# Side-chain changes in a minibinder against a NifB/NifX family protein

A phenylalanine set in a loop, between a proline and a glutamate and just beyond a pair of aspartates, was the most distinctive residue of the site studied here. The target was a NifB/NifX family molybdenum-iron cluster-binding protein from Pseudomonadota, and the binder was a helical miniprotein of 81 residues. All structures and effects on binding described here came from computation rather than experiment.

Target sequence: MMSSPDAQQIHSLQLATGERLVAVATKGNVQIDQHFGHADDFKIYAVGSNGVRYIETRVVEHYCQGGYGDEDTWAIILRALADCSALFVARIGDGPRAKLTAAGIRPIDDYPFEAIEEAIAAWHQQVATA

Starting binder sequence: SSVELQLKSVVRQVERAIRIFRKARKKAKTKDERKEVREKVLKEYFRFKARRDELEKQDPSQVELIDKVRRLLKKLLDIAD

In the starting model, the binder's second and third helices lay against the target loop running from Asp109 to Glu114. Each mutant was compared with the working design, the best sequence up to that point.

## Phenylalanine in place of Leu77

Phenylalanine in place of Leu77, on the binder's third helix, strengthened the modelled interaction and was carried forward. Both side chains rested on target Pro112 and Phe113, so the broader nonpolar ring probably covered that surface better. Elsewhere, binder Lys74 exchanged its packing against target Asp109 for a hydrogen bond to that residue's backbone, and binder Tyr45 lost contact with target Phe113.

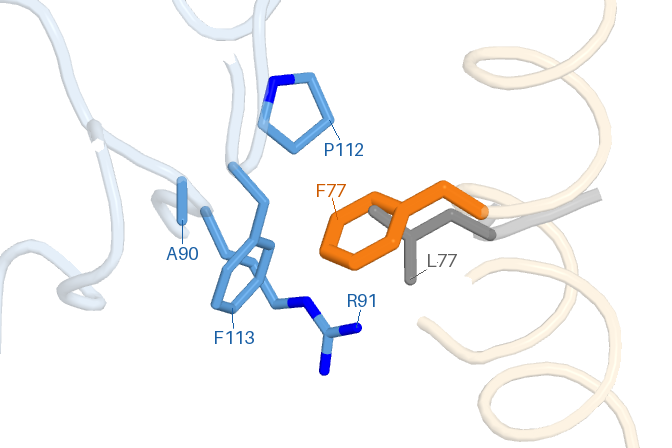
Phenylalanine (orange) in place of binder Leu77 (gray), with target Ala90, Arg91, Pro112 and Phe113 in blue. In every panel, a dashed line is a polar contact in that particular model; the text goes by what most predictions agree on, which may be fewer bonds.

## Phenylalanine in place of Lys49

With phenylalanine in place of Lys49, on the second helix, the modelled interaction was essentially unchanged, and lysine stayed. The lysine had lain against target Phe113 and Glu114 and donated a hydrogen bond to the Phe113 backbone. The ring kept only the packing, but binder Tyr45 regained contact with target Phe113, perhaps offsetting the lost bond.

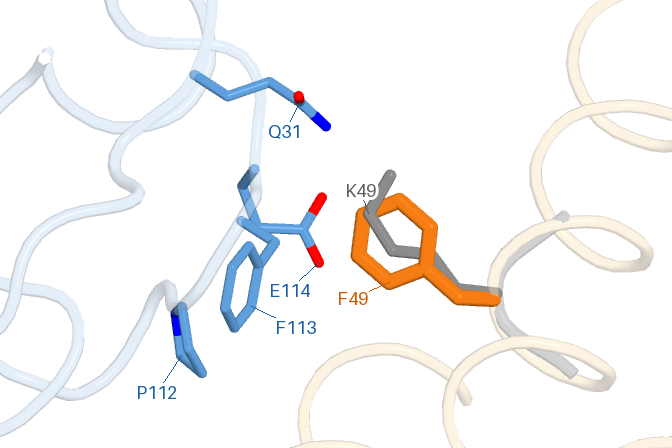
Phenylalanine in place of binder Lys49, with target Gln31, Pro112, Phe113 and Glu114.

## Lysine in place of Arg70

Lysine in place of Arg70, on the third helix, made the modelled interaction far weaker. Arginine had hydrogen-bonded to the backbone of target Asp110 and leaned on Tyr111, whereas the mutant could not be placed reliably on the target. Positive charge alone apparently did not substitute for the reach and flat guanidinium group of arginine.

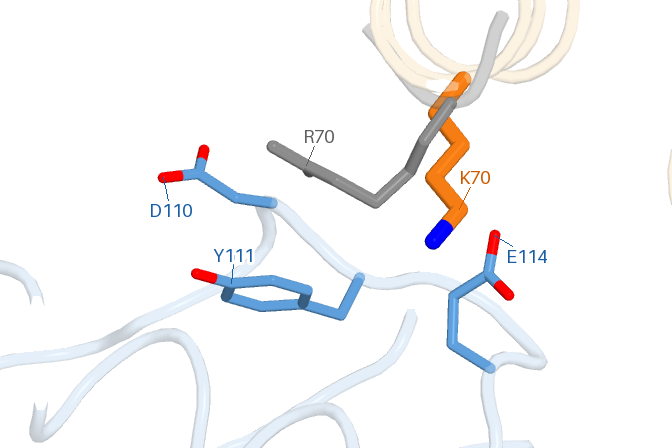
Lysine in place of binder Arg70, with target Asp110, Tyr111 and Glu114.

## Tyrosine in place of Lys49

The modelled interaction weakened sharply with tyrosine in place of Lys49. No dependable binding arrangement emerged to show what became of the lysine's contacts with target Phe113 and Glu114. Since phenylalanine had been tolerated, the extra hydroxyl may have been difficult to accommodate.

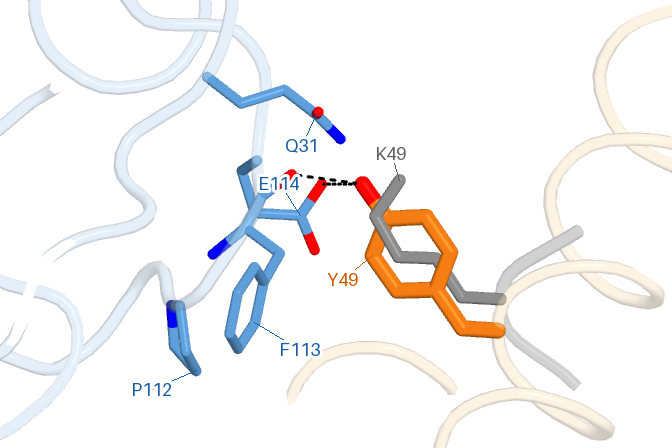
Tyrosine in place of binder Lys49, with target Gln31, Pro112, Phe113 and Glu114.

## Glycine in place of Ala80

Glycine in place of Ala80, at the end of the third helix, left the modelled interaction about as strong as before and was not adopted. Neither residue touched the target consistently, suggesting that the alanine methyl group contributed little.

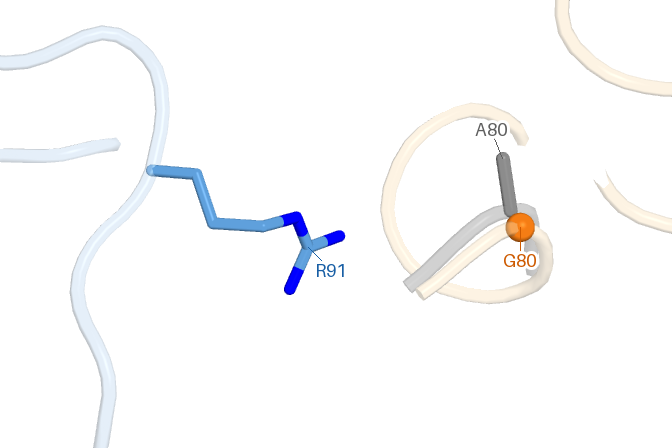
Glycine in place of binder Ala80, with target Arg91.

## Histidine in place of Arg52

Histidine in place of Arg52, on the second helix, greatly weakened the modelled interaction. Arginine had formed a salt bridge with target Glu114, and the mutant's position on the target was uncertain. Histidine, shorter and mostly uncharged at neutral pH, was probably a poor partner for the carboxylate.

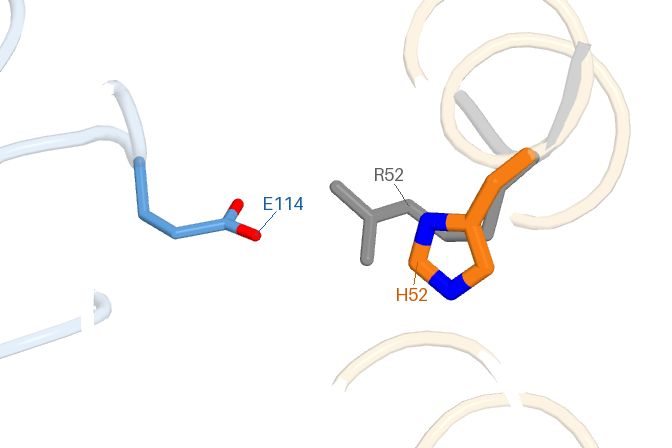
Histidine in place of binder Arg52, superimposed on the working design's pose, with target Glu114.

## Tryptophan in place of Ala80

Tryptophan in place of Ala80 gave a much weaker modelled interaction. Alanine had no persistent target contact to lose, and the mutant yielded no trustworthy complex, so contacts did not explain the result. Given the tolerance of glycine, crowding by the bulky indole was one possibility.

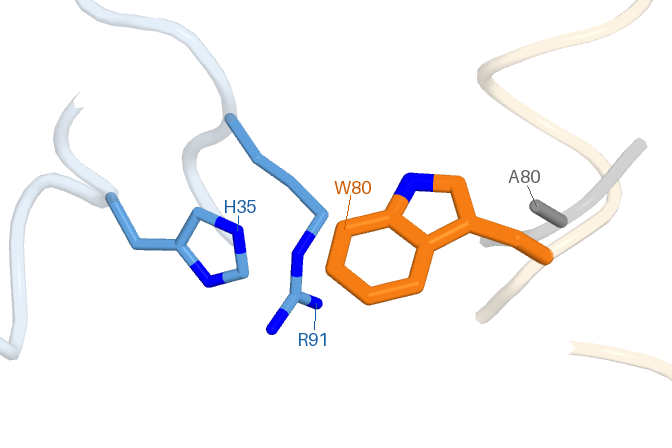
Tryptophan in place of binder Ala80, with target His35 and Arg91.

## Isoleucine in place of Arg70

With isoleucine in place of Arg70, the modelled interaction became far weaker. The prediction did not settle on a binding mode. A short, branched hydrocarbon could not reproduce the arginine's hydrogen bond to target Asp110, and may also have fallen short of Tyr111.

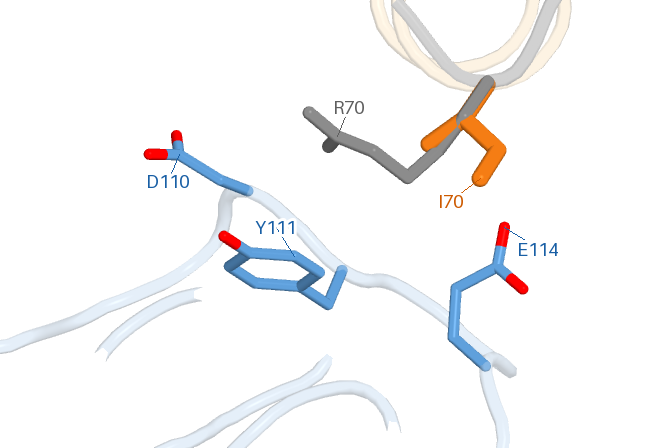
Isoleucine in place of binder Arg70, overlaid on the working design's pose, with target Asp110, Tyr111 and Glu114.

## Alanine in place of Arg52

Alanine in place of Arg52 severely weakened the modelled interaction. The change removed the group that paired with target Glu114 and left the binder's placement in doubt. Together with the histidine mutant, it suggested a need for a long, positively charged side chain here.

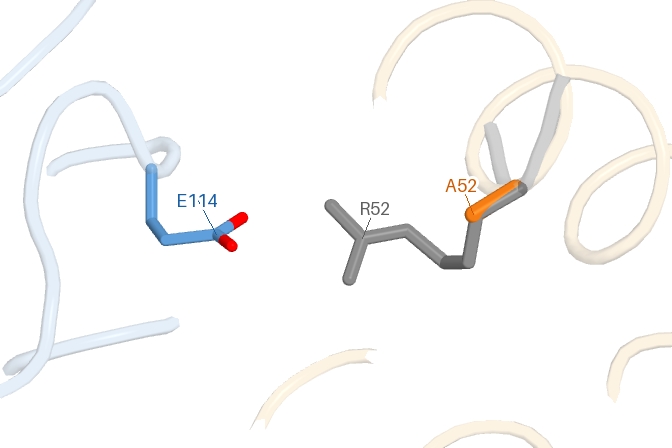
Alanine in place of binder Arg52, superimposed on the working design's pose, with target Glu114.

## Phenylalanine in place of Tyr45

The modelled interaction grew stronger with phenylalanine in place of Tyr45, and this second-helix change joined the working design. Tyrosine had hydrogen-bonded to the backbone of target Pro112; phenylalanine instead nestled against Pro112 and Phe113, while binder Lys74 recovered its packing against target Asp109. Because a hydroxyl must shed water to bond at an interface, the nonpolar contact may have been worth more than the bond it replaced.

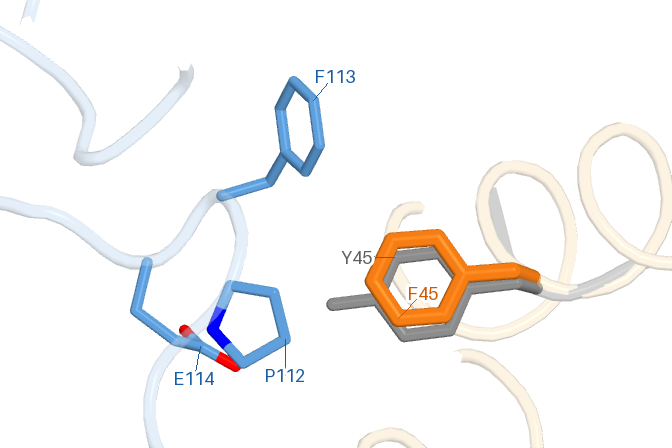
Phenylalanine in place of binder Tyr45, with target Pro112, Phe113 and Glu114.

## Tyrosine in place of Phe77

Tyrosine in place of Phe77 made little difference to the modelled interaction, so phenylalanine was retained. Tyrosine lost the contact with target Arg91 but still covered Pro112 and Phe113, which appeared to be the ring's main role.

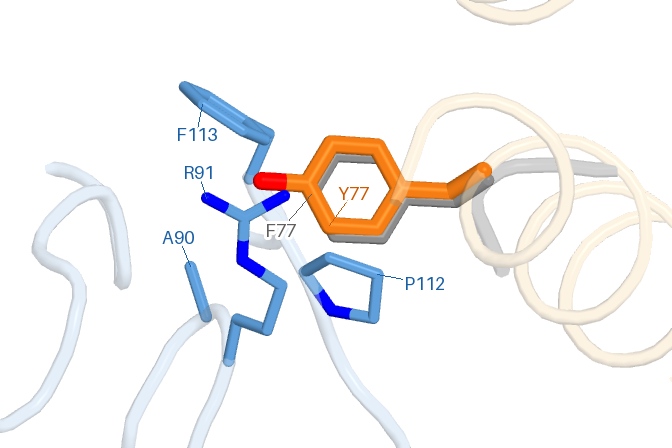
Tyrosine in place of binder Phe77, with target Ala90, Arg91, Pro112 and Phe113.

## Leucine in place of Phe48

Leucine in place of Phe48, on the second helix, produced a stronger modelled interaction and was kept. Neither residue made lasting contact with the target, leaving the gain without a direct explanation. An effect on the binder's own helix packing was conceivable.

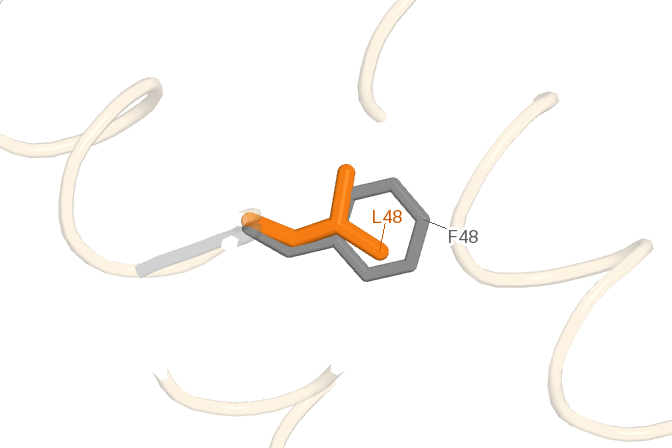
Leucine in place of binder Phe48, with no target residue near enough to be drawn.

## Glutamate in place of Phe77

Glutamate in place of Phe77 left the modelled interaction far weaker. The ring had touched target Arg91, Pro112 and Phe113, whereas the mutant had no reliable bound structure. Bringing a carboxylate to a largely nonpolar patch probably cost more than any attraction to that arginine could repay.

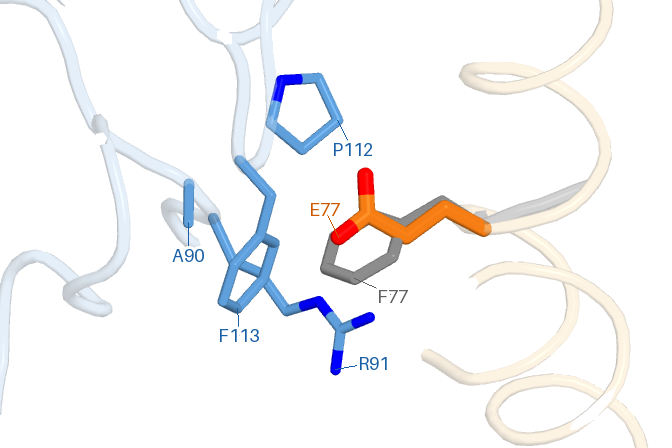
Glutamate in place of binder Phe77, overlaid on the working design's pose, with target Ala90, Arg91, Pro112 and Phe113.

## Tyrosine in place of Lys74

Tyrosine in place of Lys74, on the third helix, weakened the modelled interaction. Like lysine, it lay against target Asp109, Asp110 and Pro112 and made a hydrogen bond with Asp109, but the salt bridge to that aspartate was gone. A new salt bridge between binder Arg70 and target Asp110 apparently did not make up the loss.

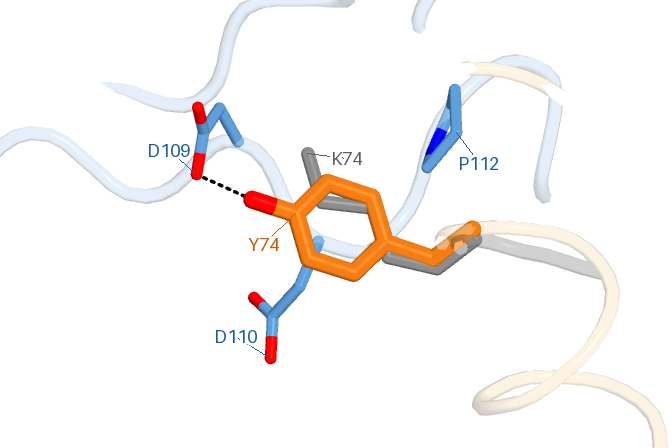
Tyrosine in place of binder Lys74, with target Asp109, Asp110 and Pro112.

## Lysine in place of Arg70, alongside Phe45 and Leu48

Lysine in place of Arg70, now in the updated working design, again made the modelled interaction much weaker. This time the contacts could be compared: lysine touched target Glu114, as arginine did, but lost both the Asp110 backbone hydrogen bond and the packing against Tyr111. This supported a specific role for the guanidinium group.

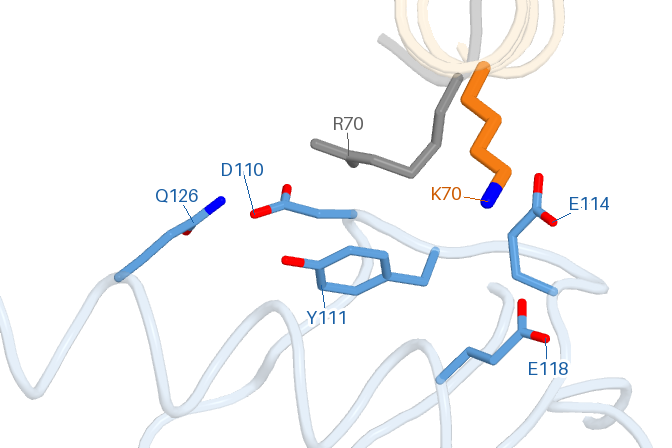
Lysine in place of binder Arg70, with target Asp110, Tyr111, Glu114, Glu118 and Gln126.

## Isoleucine in place of Phe46

The modelled interaction was greatly weakened by isoleucine in place of Phe46, on the second helix. The original ring had met target Phe113, but isoleucine held no regular contact with the target. Hydrophobicity seemed insufficient without the ring's reach and shape.

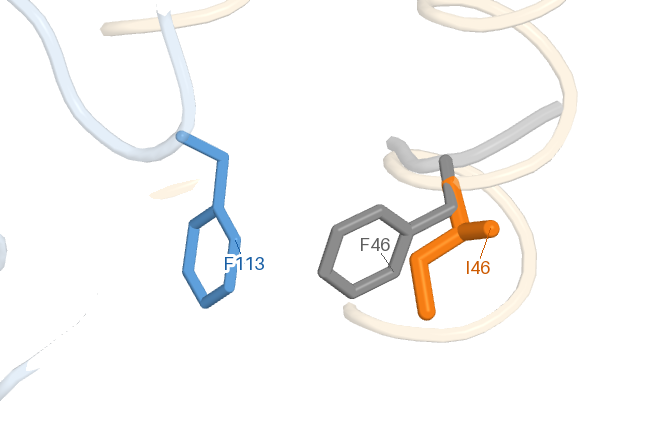
Isoleucine in place of binder Phe46, with target Phe113.

## Lysine in place of Phe46

Lysine in place of Phe46 also gave a far weaker modelled interaction. The contact with target Phe113 again disappeared, suggesting that a long but flexible, charged chain could not stand in for an aromatic face.

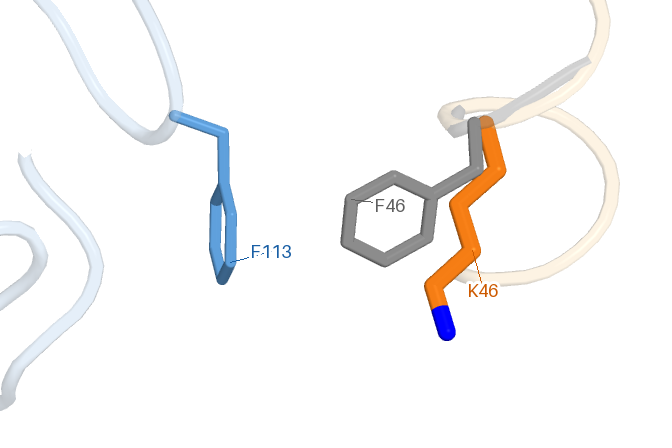
Lysine in place of binder Phe46, with target Phe113.

## Histidine in place of Phe77

With histidine in place of Phe77, the modelled interaction weakened steeply. Histidine still touched target Pro112 but no longer engaged Arg91 or Phe113. Its smaller, more polar ring probably suited this patch less well than the six-membered rings of phenylalanine and tyrosine.

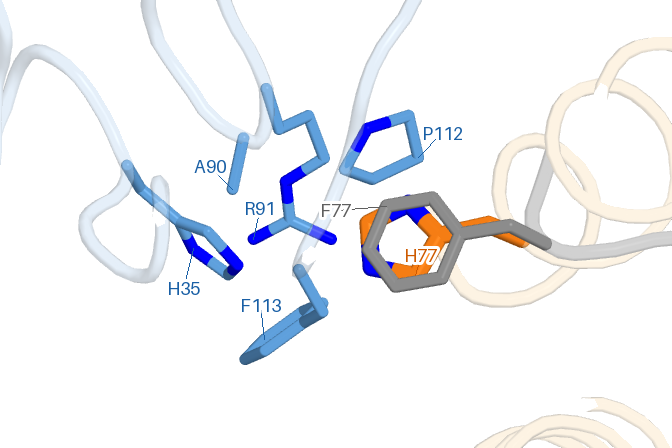
Histidine in place of binder Phe77, with target His35, Ala90, Arg91, Pro112 and Phe113.

## The design with Phe45, Leu48 and Phe77

The best design of the series carried phenylalanine in place of Tyr45, leucine in place of Phe48 and phenylalanine in place of Leu77. Its modelled interaction was far stronger than that of the starting binder, and its interface was predicted with confidence.

Final binder sequence: SSVELQLKSVVRQVERAIRIFRKARKKAKTKDERKEVREKVLKEFFRLKARRDELEKQDPSQVELIDKVRRLLKKLFDIAD

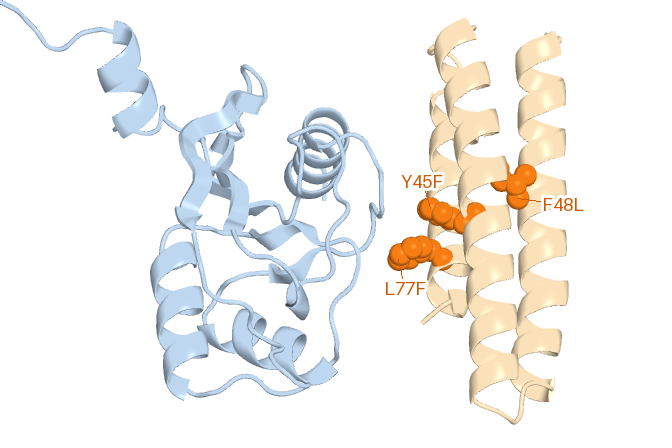
The whole final complex, with the target in pale blue, the binder in pale orange and binder Phe45, Leu48 and Phe77 as orange spheres.

## What the predictions favored

The predictions favored nonpolar aromatic rings around target Pro112 and Phe113, supplied by phenylalanines at binder positions 45, 46 and 77. Tyrosine served about equally at 77 but less well at 45. Around this cluster they favored particular basic side chains on the binder: Arg52 paired with target Glu114, Arg70 bonded to the backbone of target Asp110, and Lys74 paired with target Asp109. Binder position 49 accepted lysine or phenylalanine. Among binder positions without steady target contact, 48 did better with leucine than phenylalanine, and 80 tolerated the small residues alanine and glycine.

The binder changes to avoid, by the same predictions, were isoleucine or lysine at 46, glutamate or histidine at 77, histidine or alanine at 52, tyrosine at 49 or 74, and tryptophan at 80. At position 70, neither isoleucine nor even the similarly charged lysine could replace arginine.